Designing a nanobody against a Clostridiaceae acylphosphatase

A loop phenylalanine presents its aromatic ring at one side of this site on acylphosphatase from a Clostridiaceae bacterium. Nearby lie a glycine-rich loop and a helix bearing an arginine and several more aromatic residues. The binder is a 120-residue nanobody. All structures and binding effects here are computed, and only experiments could confirm them.

Target sequence: MVRDFFIIKGYVQGVGFRYFVSYTAKLYDLTGWIKNCDDGSVQMEAQGKKDSLEEFINKIKIGNGFCEIEDIFINEIKPVKNERNFKIIY

Starting nanobody: QVQLQESGGGLVQAGGSLRLSCAASGSVKELIVAGWYRQAPGKQRELVAHSEKDGLTNYADSVKGRFTISRDNAKNTVYLQMNSLKPEDTAVYYCNAGILLGDGLYAPYWGQGTQVTVSS

In silico complex, binder last:
Amino acid sequence: MVRDFFIIKGYVQGVGFRYFVSYTAKLYDLTGWIKNCDDGSVQMEAQGKKDSLEEFINKIKIGNGFCEIEDIFINEIKPVKNERNFKIIY
Amino acid sequence: QVQLQESGGGLVQAGGSLRLSCAASGSVKELIVAGWYRQAPGKQRELVAHSEKDGLTNYADSVKGRFTISRDNAKNTVYLQMNSLKPEDTAVYYCNAGILLGDGLYAPYWGQGTQVTVSS
């Protein structure tokens, strides 16, 4: 069980990116959250099996056909217990 | 499978208005993001506008205040209201949509394009 924190920069708001990430996370049995930030970036945390998280990251980097990702910053953080879903928060 | 069908293009005099429509048909569970791109002869395709399902919109600087993107989720349709048209707006306009399919998979789709010609 691994948990990562992400900061994603680029043309990533208003283009369906949070929804794409949320659906992709569910496909890989990941839990966590994603939000738009006031500076135009997107932040998220995702938790699950290491291999699933690696596959998820690869899918996110490919994008959703609408976003333009300029940078992704990833830091490993402490896993949480009893998280059951992946949520979009505001 | 999903198809995007554009309509509403045509010839219009400068200063006039057109309304483009793009209807998504097939196995559409949700229309997550939709937008319009345009391409004039000899130029790269450029963004015009995007609309996300929760109401967020983005516009190219060249169309702000003149064009309005909107959507009808019940009909899986996106619209582009184009006012104060200029000859520089002449292009083929393409609908683009990111769609959650009935089986839970997501994919982006493109329409075939509709010609908009603005005469002086």

Numbering runs sequentially along each chain, without an antibody scheme. At the start, the nanobody's CDR1 loop meets the target's helix and its G14–V15–G16 loop, CDR2 spans target Y11 to Y19, and CDR3 reaches target F20, Y23 and the loop holding the phenylalanine, F66. Every substitution is in the nanobody, and each mutant is compared with the parent sequence, meaning the best design so far.

1. Y106F+P108V, in CDR3, ranks higher and becomes the parent sequence. F106 still rests against target F20 and N64, though without a hydroxyl it gives up the hydrogen bond to the N64 backbone. P108 lay on target G65, whereas V108 meets F66. Nonpolar contact with that ring may outweigh the lost bond, but the two effects cannot be separated.

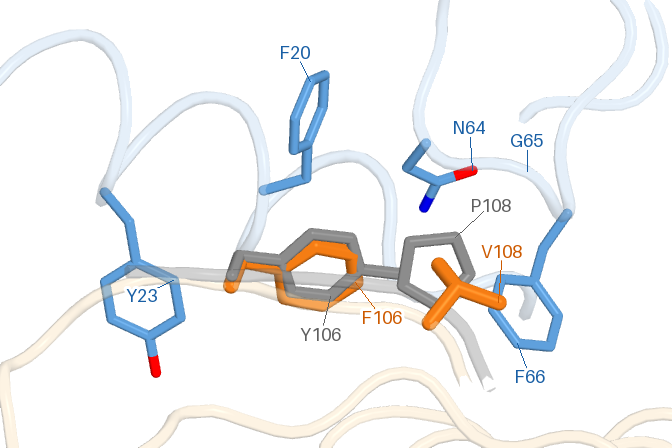
Y106F+P108V near target F20, N64, G65 and F66, with old side chains gray, new ones orange and target residues blue. The close-ups each come from a single predicted structure, whose polar contacts are dashed; the text follows the consensus of the predictions, so the two can differ.

2. L100I, in CDR3, leaves the ranking about the same and is not kept. Both isomers lie against target Y23, which suggests that this ring accepts either branching pattern.

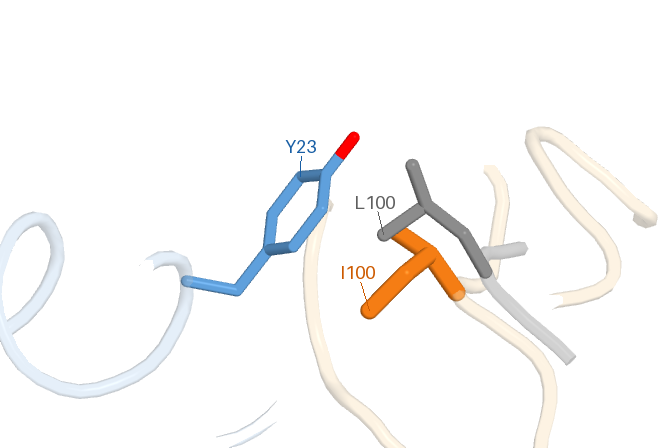
L100I beside target Y23.

3. With V33L+L105I, the modelled interaction gets much weaker. In CDR1, L33 touches target V15, G16 and F66 as valine did, but nanobody H50 loses its hydrogen bond to target Y11 and its packing on Y11 and V15. In CDR3, position 105 loses a faint contact with target L27. The longer L33 may crowd the interface and displace H50, although it is not tested alone.

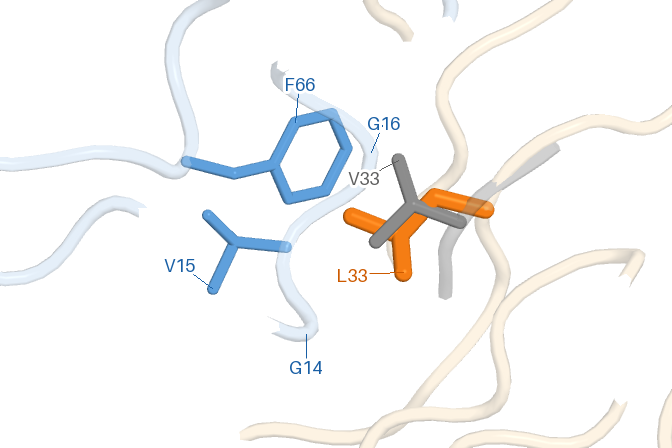
V33L among target G14, V15, G16 and F66.

4. K53L+V108R is predicted to bind more weakly. L53 in CDR2 stays on target Y19, and R108 covers target G65 as well as F66, but nanobody D54 loses its hydrogen bond to Y19. That loss, or a charge placed against a nonpolar patch, could account for the drop.

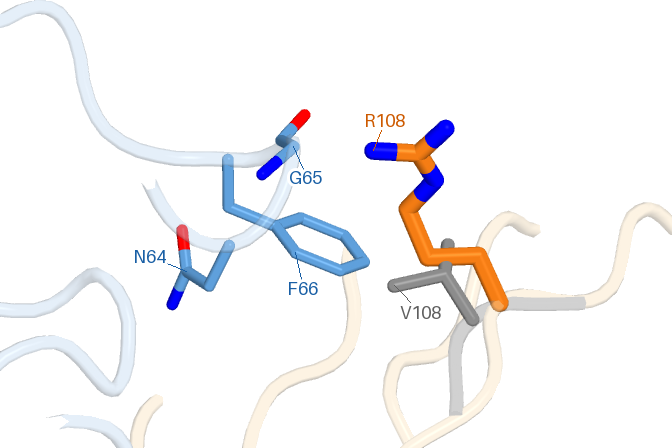
V108R beside target N64, G65 and F66.

5. I32G+S51F ranks far lower, and no reliable complex emerges. I32 in CDR1 sat against target Y19 and Y23, and glycine has no side chain to offer them. S51 in CDR2 only grazed target G14, where a phenyl ring may not fit. Either substitution could be responsible.

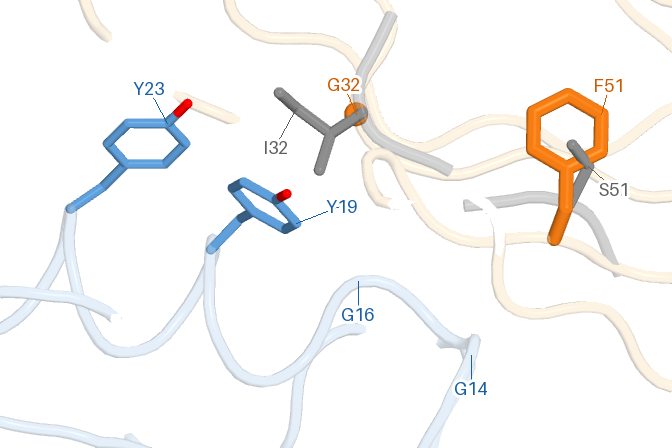
I32G+S51F laid onto the earlier design's pose, near target G14, G16, Y19 and Y23.

6. E30Y+L105A is predicted to be harmful. Position 30 in CDR1 only brushes target Y23 before and after, so the new ring finds no real stacking partner. The short A105 no longer reaches target L27. These marginal contacts explain little of the decline.

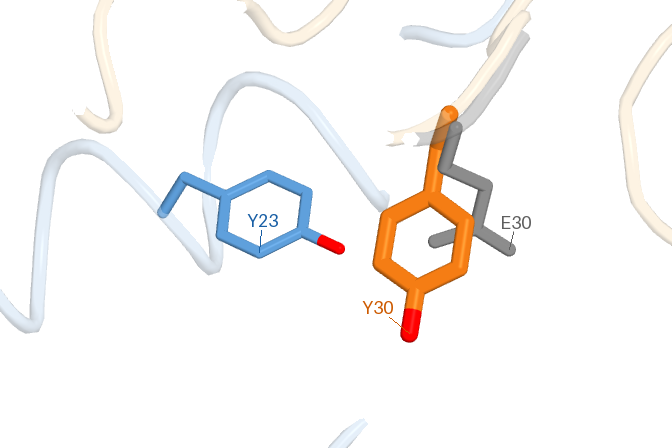
E30Y beside target Y23.

7. N58S, in CDR2, is predicted to bind much more weakly. Asparagine lay against target Y11 and hydrogen-bonded to the backbone of target Q13. Serine makes a hydrogen bond to Y11 but loses both of those contacts. As the only substitution, it shows that a small polar group is not enough here; the amide's reach and shape probably matter.

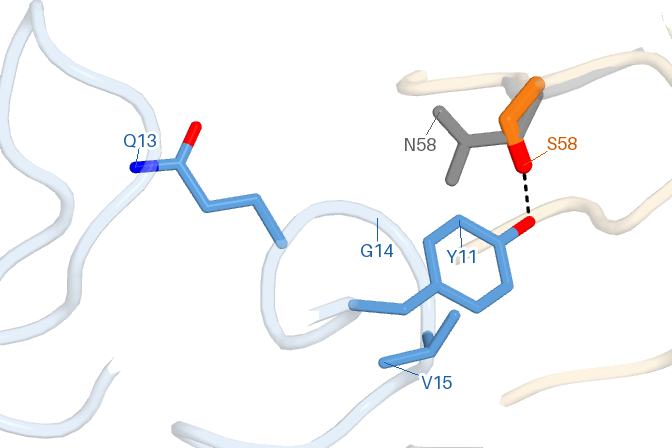
N58S near target Y11, Q13, G14 and V15.

8. K53F+N96Y ranks far lower, with no dependable binding geometry. In the parent sequence, K53 lies along target Y19 and N96 in CDR3 meets target F66. Aromatic rings can pair favorably, but they need room, and one or both of these positions may lack it.

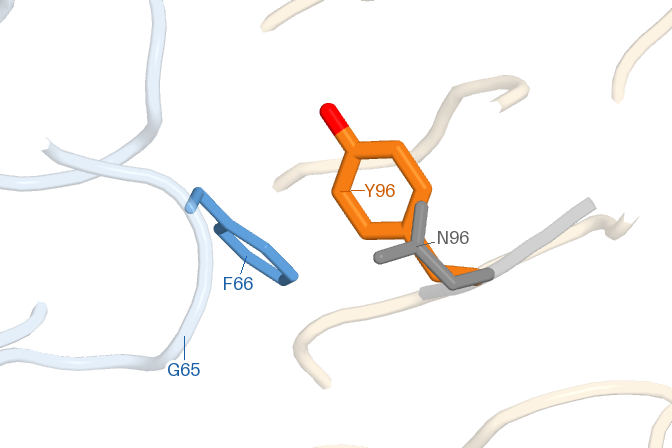
N96Y beside target G65 and F66.

9. For E30D+L56F, the modelled interaction gets weaker. D30 remains at the fringe of target Y23, and F56 in CDR2 covers target G14 just as leucine did. The larger ring gains no new partner, but the contacts do not reveal why the pair does worse.

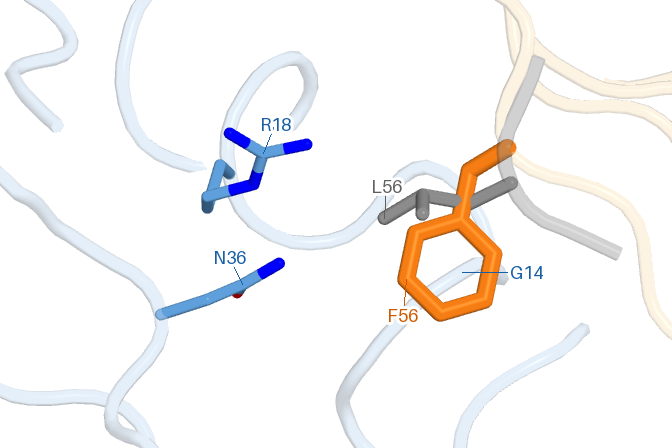
L56F near target G14, R18 and N36.

10. V33Y+N58V is predicted to be very harmful, and the nanobody's placement becomes uncertain. Tyrosine must fit where a small valine nestled among target V15, G16 and F66. V58 cannot make the side-chain hydrogen bond to the target Q13 backbone. Both explanations agree with mutants 3 and 7.

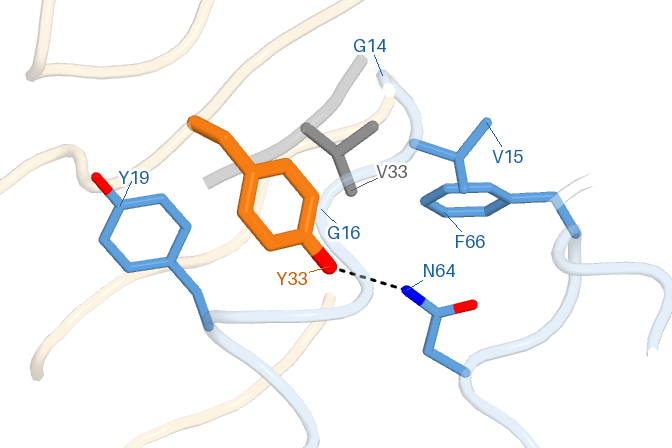
V33Y near target V15, G16, Y19 and F66.

11. A97Y, in CDR3, is predicted to bind more tightly and joins the parent sequence. Like alanine, the tyrosine makes only glancing contact with target F66, and nanobody D54 stops packing against target Y19. The contacts do not explain the gain. Support for the shape of CDR3 is one possibility.

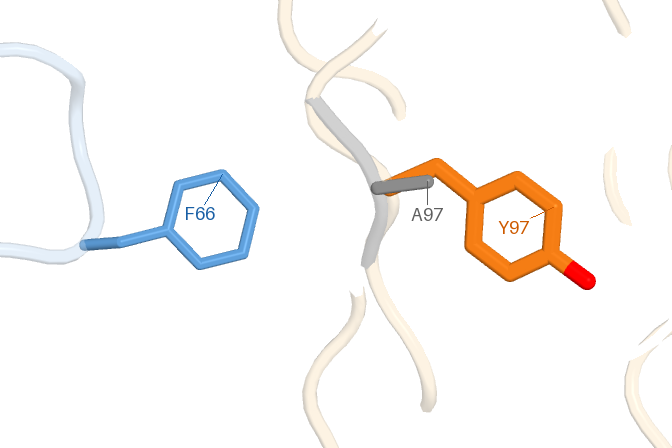
A97Y near target F66.

12. D54F+Y97R ranks far lower. D54 in CDR2 hydrogen-bonded to target Y19 and Y90, whereas F54 merely rests on Y19. R97 stays peripheral to target F66, and nanobody I32 loses contact with target Y23. The mutant gives up both polar bonds and the recently gained tyrosine, so the cost may be shared.

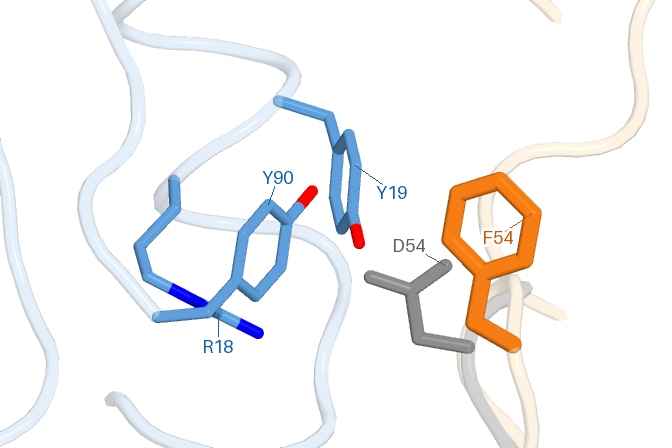
D54F near target R18, Y19 and Y90.

13. D54Y+Y97R also ranks lower, though less severely. Y54 likewise trades hydrogen bonds for packing on target Y19, R97 stays marginal, and target Y23 loses both its contact with nanobody I32 and its hydrogen bond with nanobody E30. Only a hydroxyl separates this mutant from the previous one, suggesting that some polarity at position 54 softens the penalty.

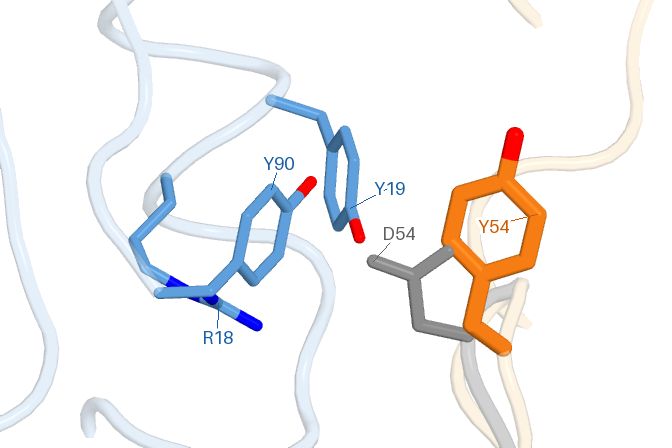
D54Y near target R18, Y19 and Y90.

14. S51D+Y97D is predicted to bind more weakly. The new aspartates only skim target G14 and F66 respectively, as their predecessors did, and nanobody E30 loses its hydrogen bond to target Y23. Neither charge finds a partner on the target, and losing Y97 may again contribute.

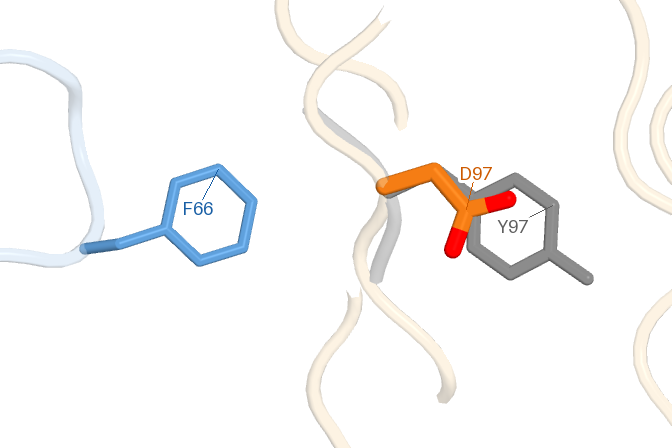
Y97D near target F66.

15. With E30D+L100I, the modelled interaction gets stronger, and both substitutions enter the parent sequence. The shorter D30 gives up the hydrogen bond to target Y23, while I100 keeps the packing there. Nanobody I32 shifts its contact from target Y23 to G16, perhaps seating CDR1 better. L100I alone made no difference earlier, and E30D was part of a weaker pair, so the benefit may depend on the combination or on Y97.

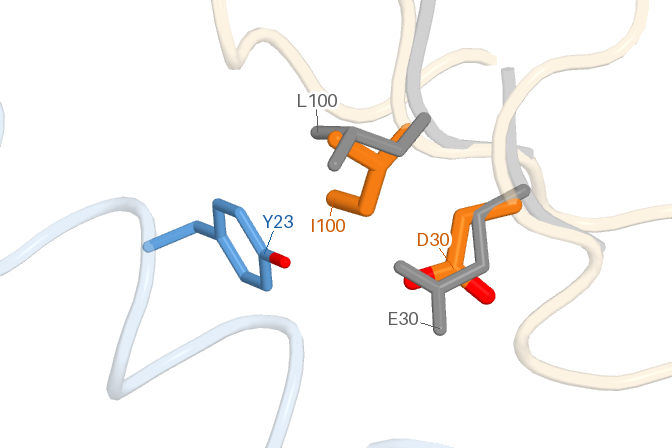
E30D+L100I beside target Y23.

16. K53P+D103S is predicted to be strongly harmful. P53 still touches target Y19, but neighboring nanobody D54 exchanges its salt bridge with target R18 for a hydrogen bond to Y19. In CDR3, S103 loses the light touch D103 had on target L27. Proline's rigid backbone may bend CDR2 away from the charge pair.

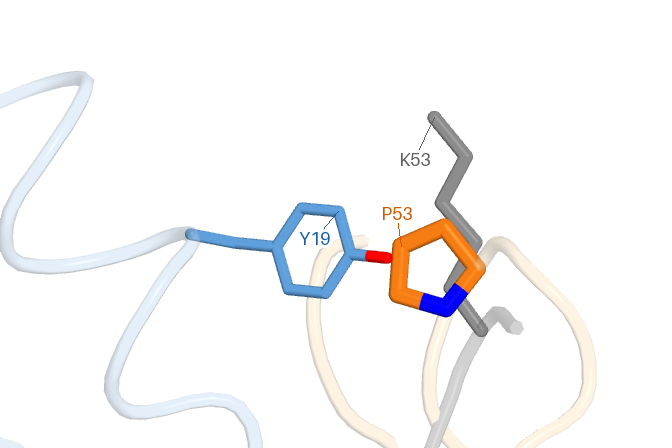
K53P beside target Y19.

17. D54L+G98Y ranks far lower and yields no trustworthy docking arrangement. Leucine cannot replace the salt bridge from D54 to target R18. G98 in CDR3 lay at the edge of target F66, where tyrosine adds considerable bulk and restricts the backbone. Both are plausible causes.

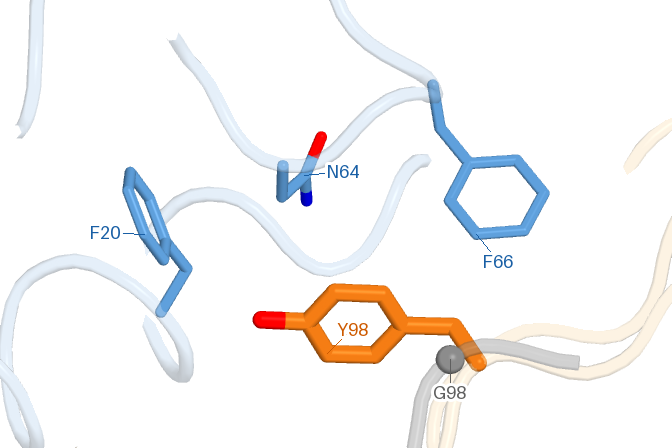
G98Y near target F20, N64 and F66.

18. For I32R+G98K, the modelled interaction gets much weaker, again without a well-defined complex. I32 packed against target G16 and Y19, and G98 lay just beside target F66. Long, positively charged side chains probably suit this largely nonpolar surface poorly, especially with target R18 nearby.

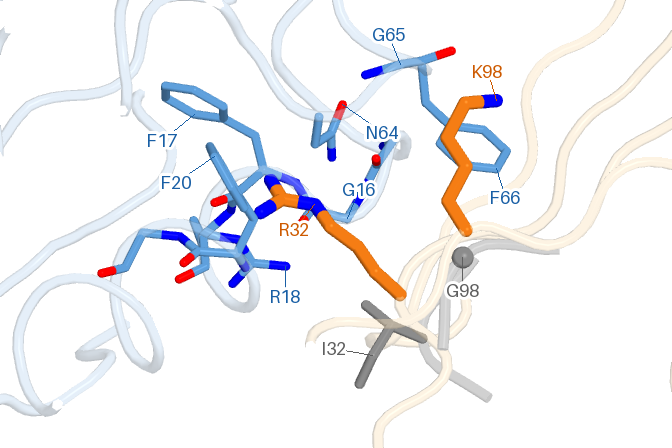
I32R+G98K laid onto the earlier design's pose, near target G16, R18, F20 and F66.

19. A34G+N96F is predicted to bind far more weakly. G34 in CDR1 loses alanine's slight contact with target F66. F96 meets that ring as asparagine did, but nanobody N58 loses its hydrogen bond to target Y11. As in mutant 8, an aromatic at position 96 accompanies a large drop, perhaps through crowding, though neither is tested alone.

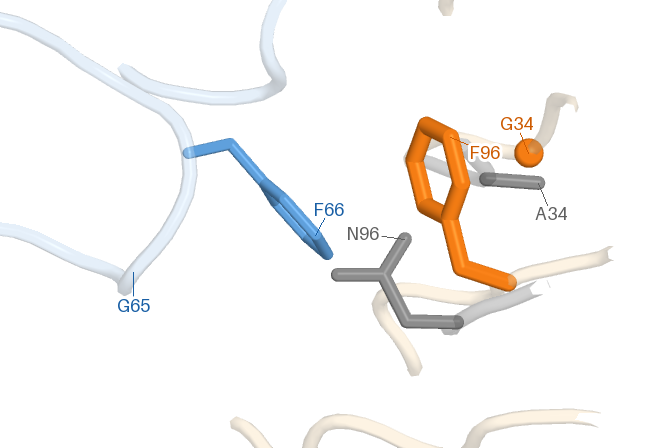
A34G+N96F near target G65 and F66.

The best design overall is mutant 15, which carries E30D+A97Y+L100I+Y106F+P108V. It ranks far higher than the starting nanobody, and its interface is predicted with confidence.

Final nanobody: QVQLQESGGGLVQAGGSLRLSCAASGSVKDLIVAGWYRQAPGKQRELVAHSEKDGLTNYADSVKGRFTISRDNAKNTVYLQMNSLKPEDTAVYYCNYGIILGDGLFAVYWGQGTQVTVSS

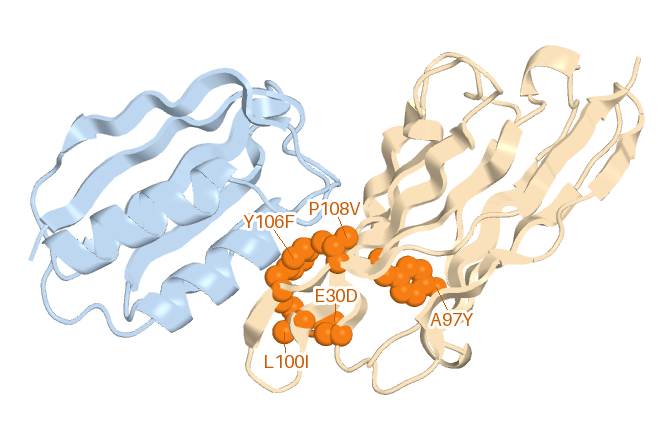
The final complex, with the target pale blue, the nanobody pale orange and side chains that differ from the start as orange spheres.

Against this target, the predictions favor a precisely fitted polar CDR2 alongside nonpolar packing from CDR1 and CDR3. Nanobody N58 bonds to target Y11 and the backbone of Q13 and G14, with H50 and framework L47 also meeting Y11. Nanobody E52 bonds to the backbone of target V15 and G16, and joins D54 in pairing with target R18. Of these, the amide at 58 has the most direct support, while L47, H50 and E52 are never varied.

For packing, the predictions favor compact aliphatic side chains: nanobody I32 against target G16 and Y19, V33 against V15, G16 and F66, and I100 against Y23. Nanobody K53 lies on target Y19, and L56 and L105 cover target G14 and L27. Target F66 is surrounded by nanobody N96, F106 and V108, and tyrosine is preferred at nanobody position 97 despite its minimal contact.

The changes to avoid, judged mostly from paired substitutions, are extra bulk at nanobody positions 33, 96 and 98, glycine or arginine at 32, proline at 53, and loss of the acid at 54 or the amide at 58. Swapping an existing contact for a larger aromatic ring is generally not favored.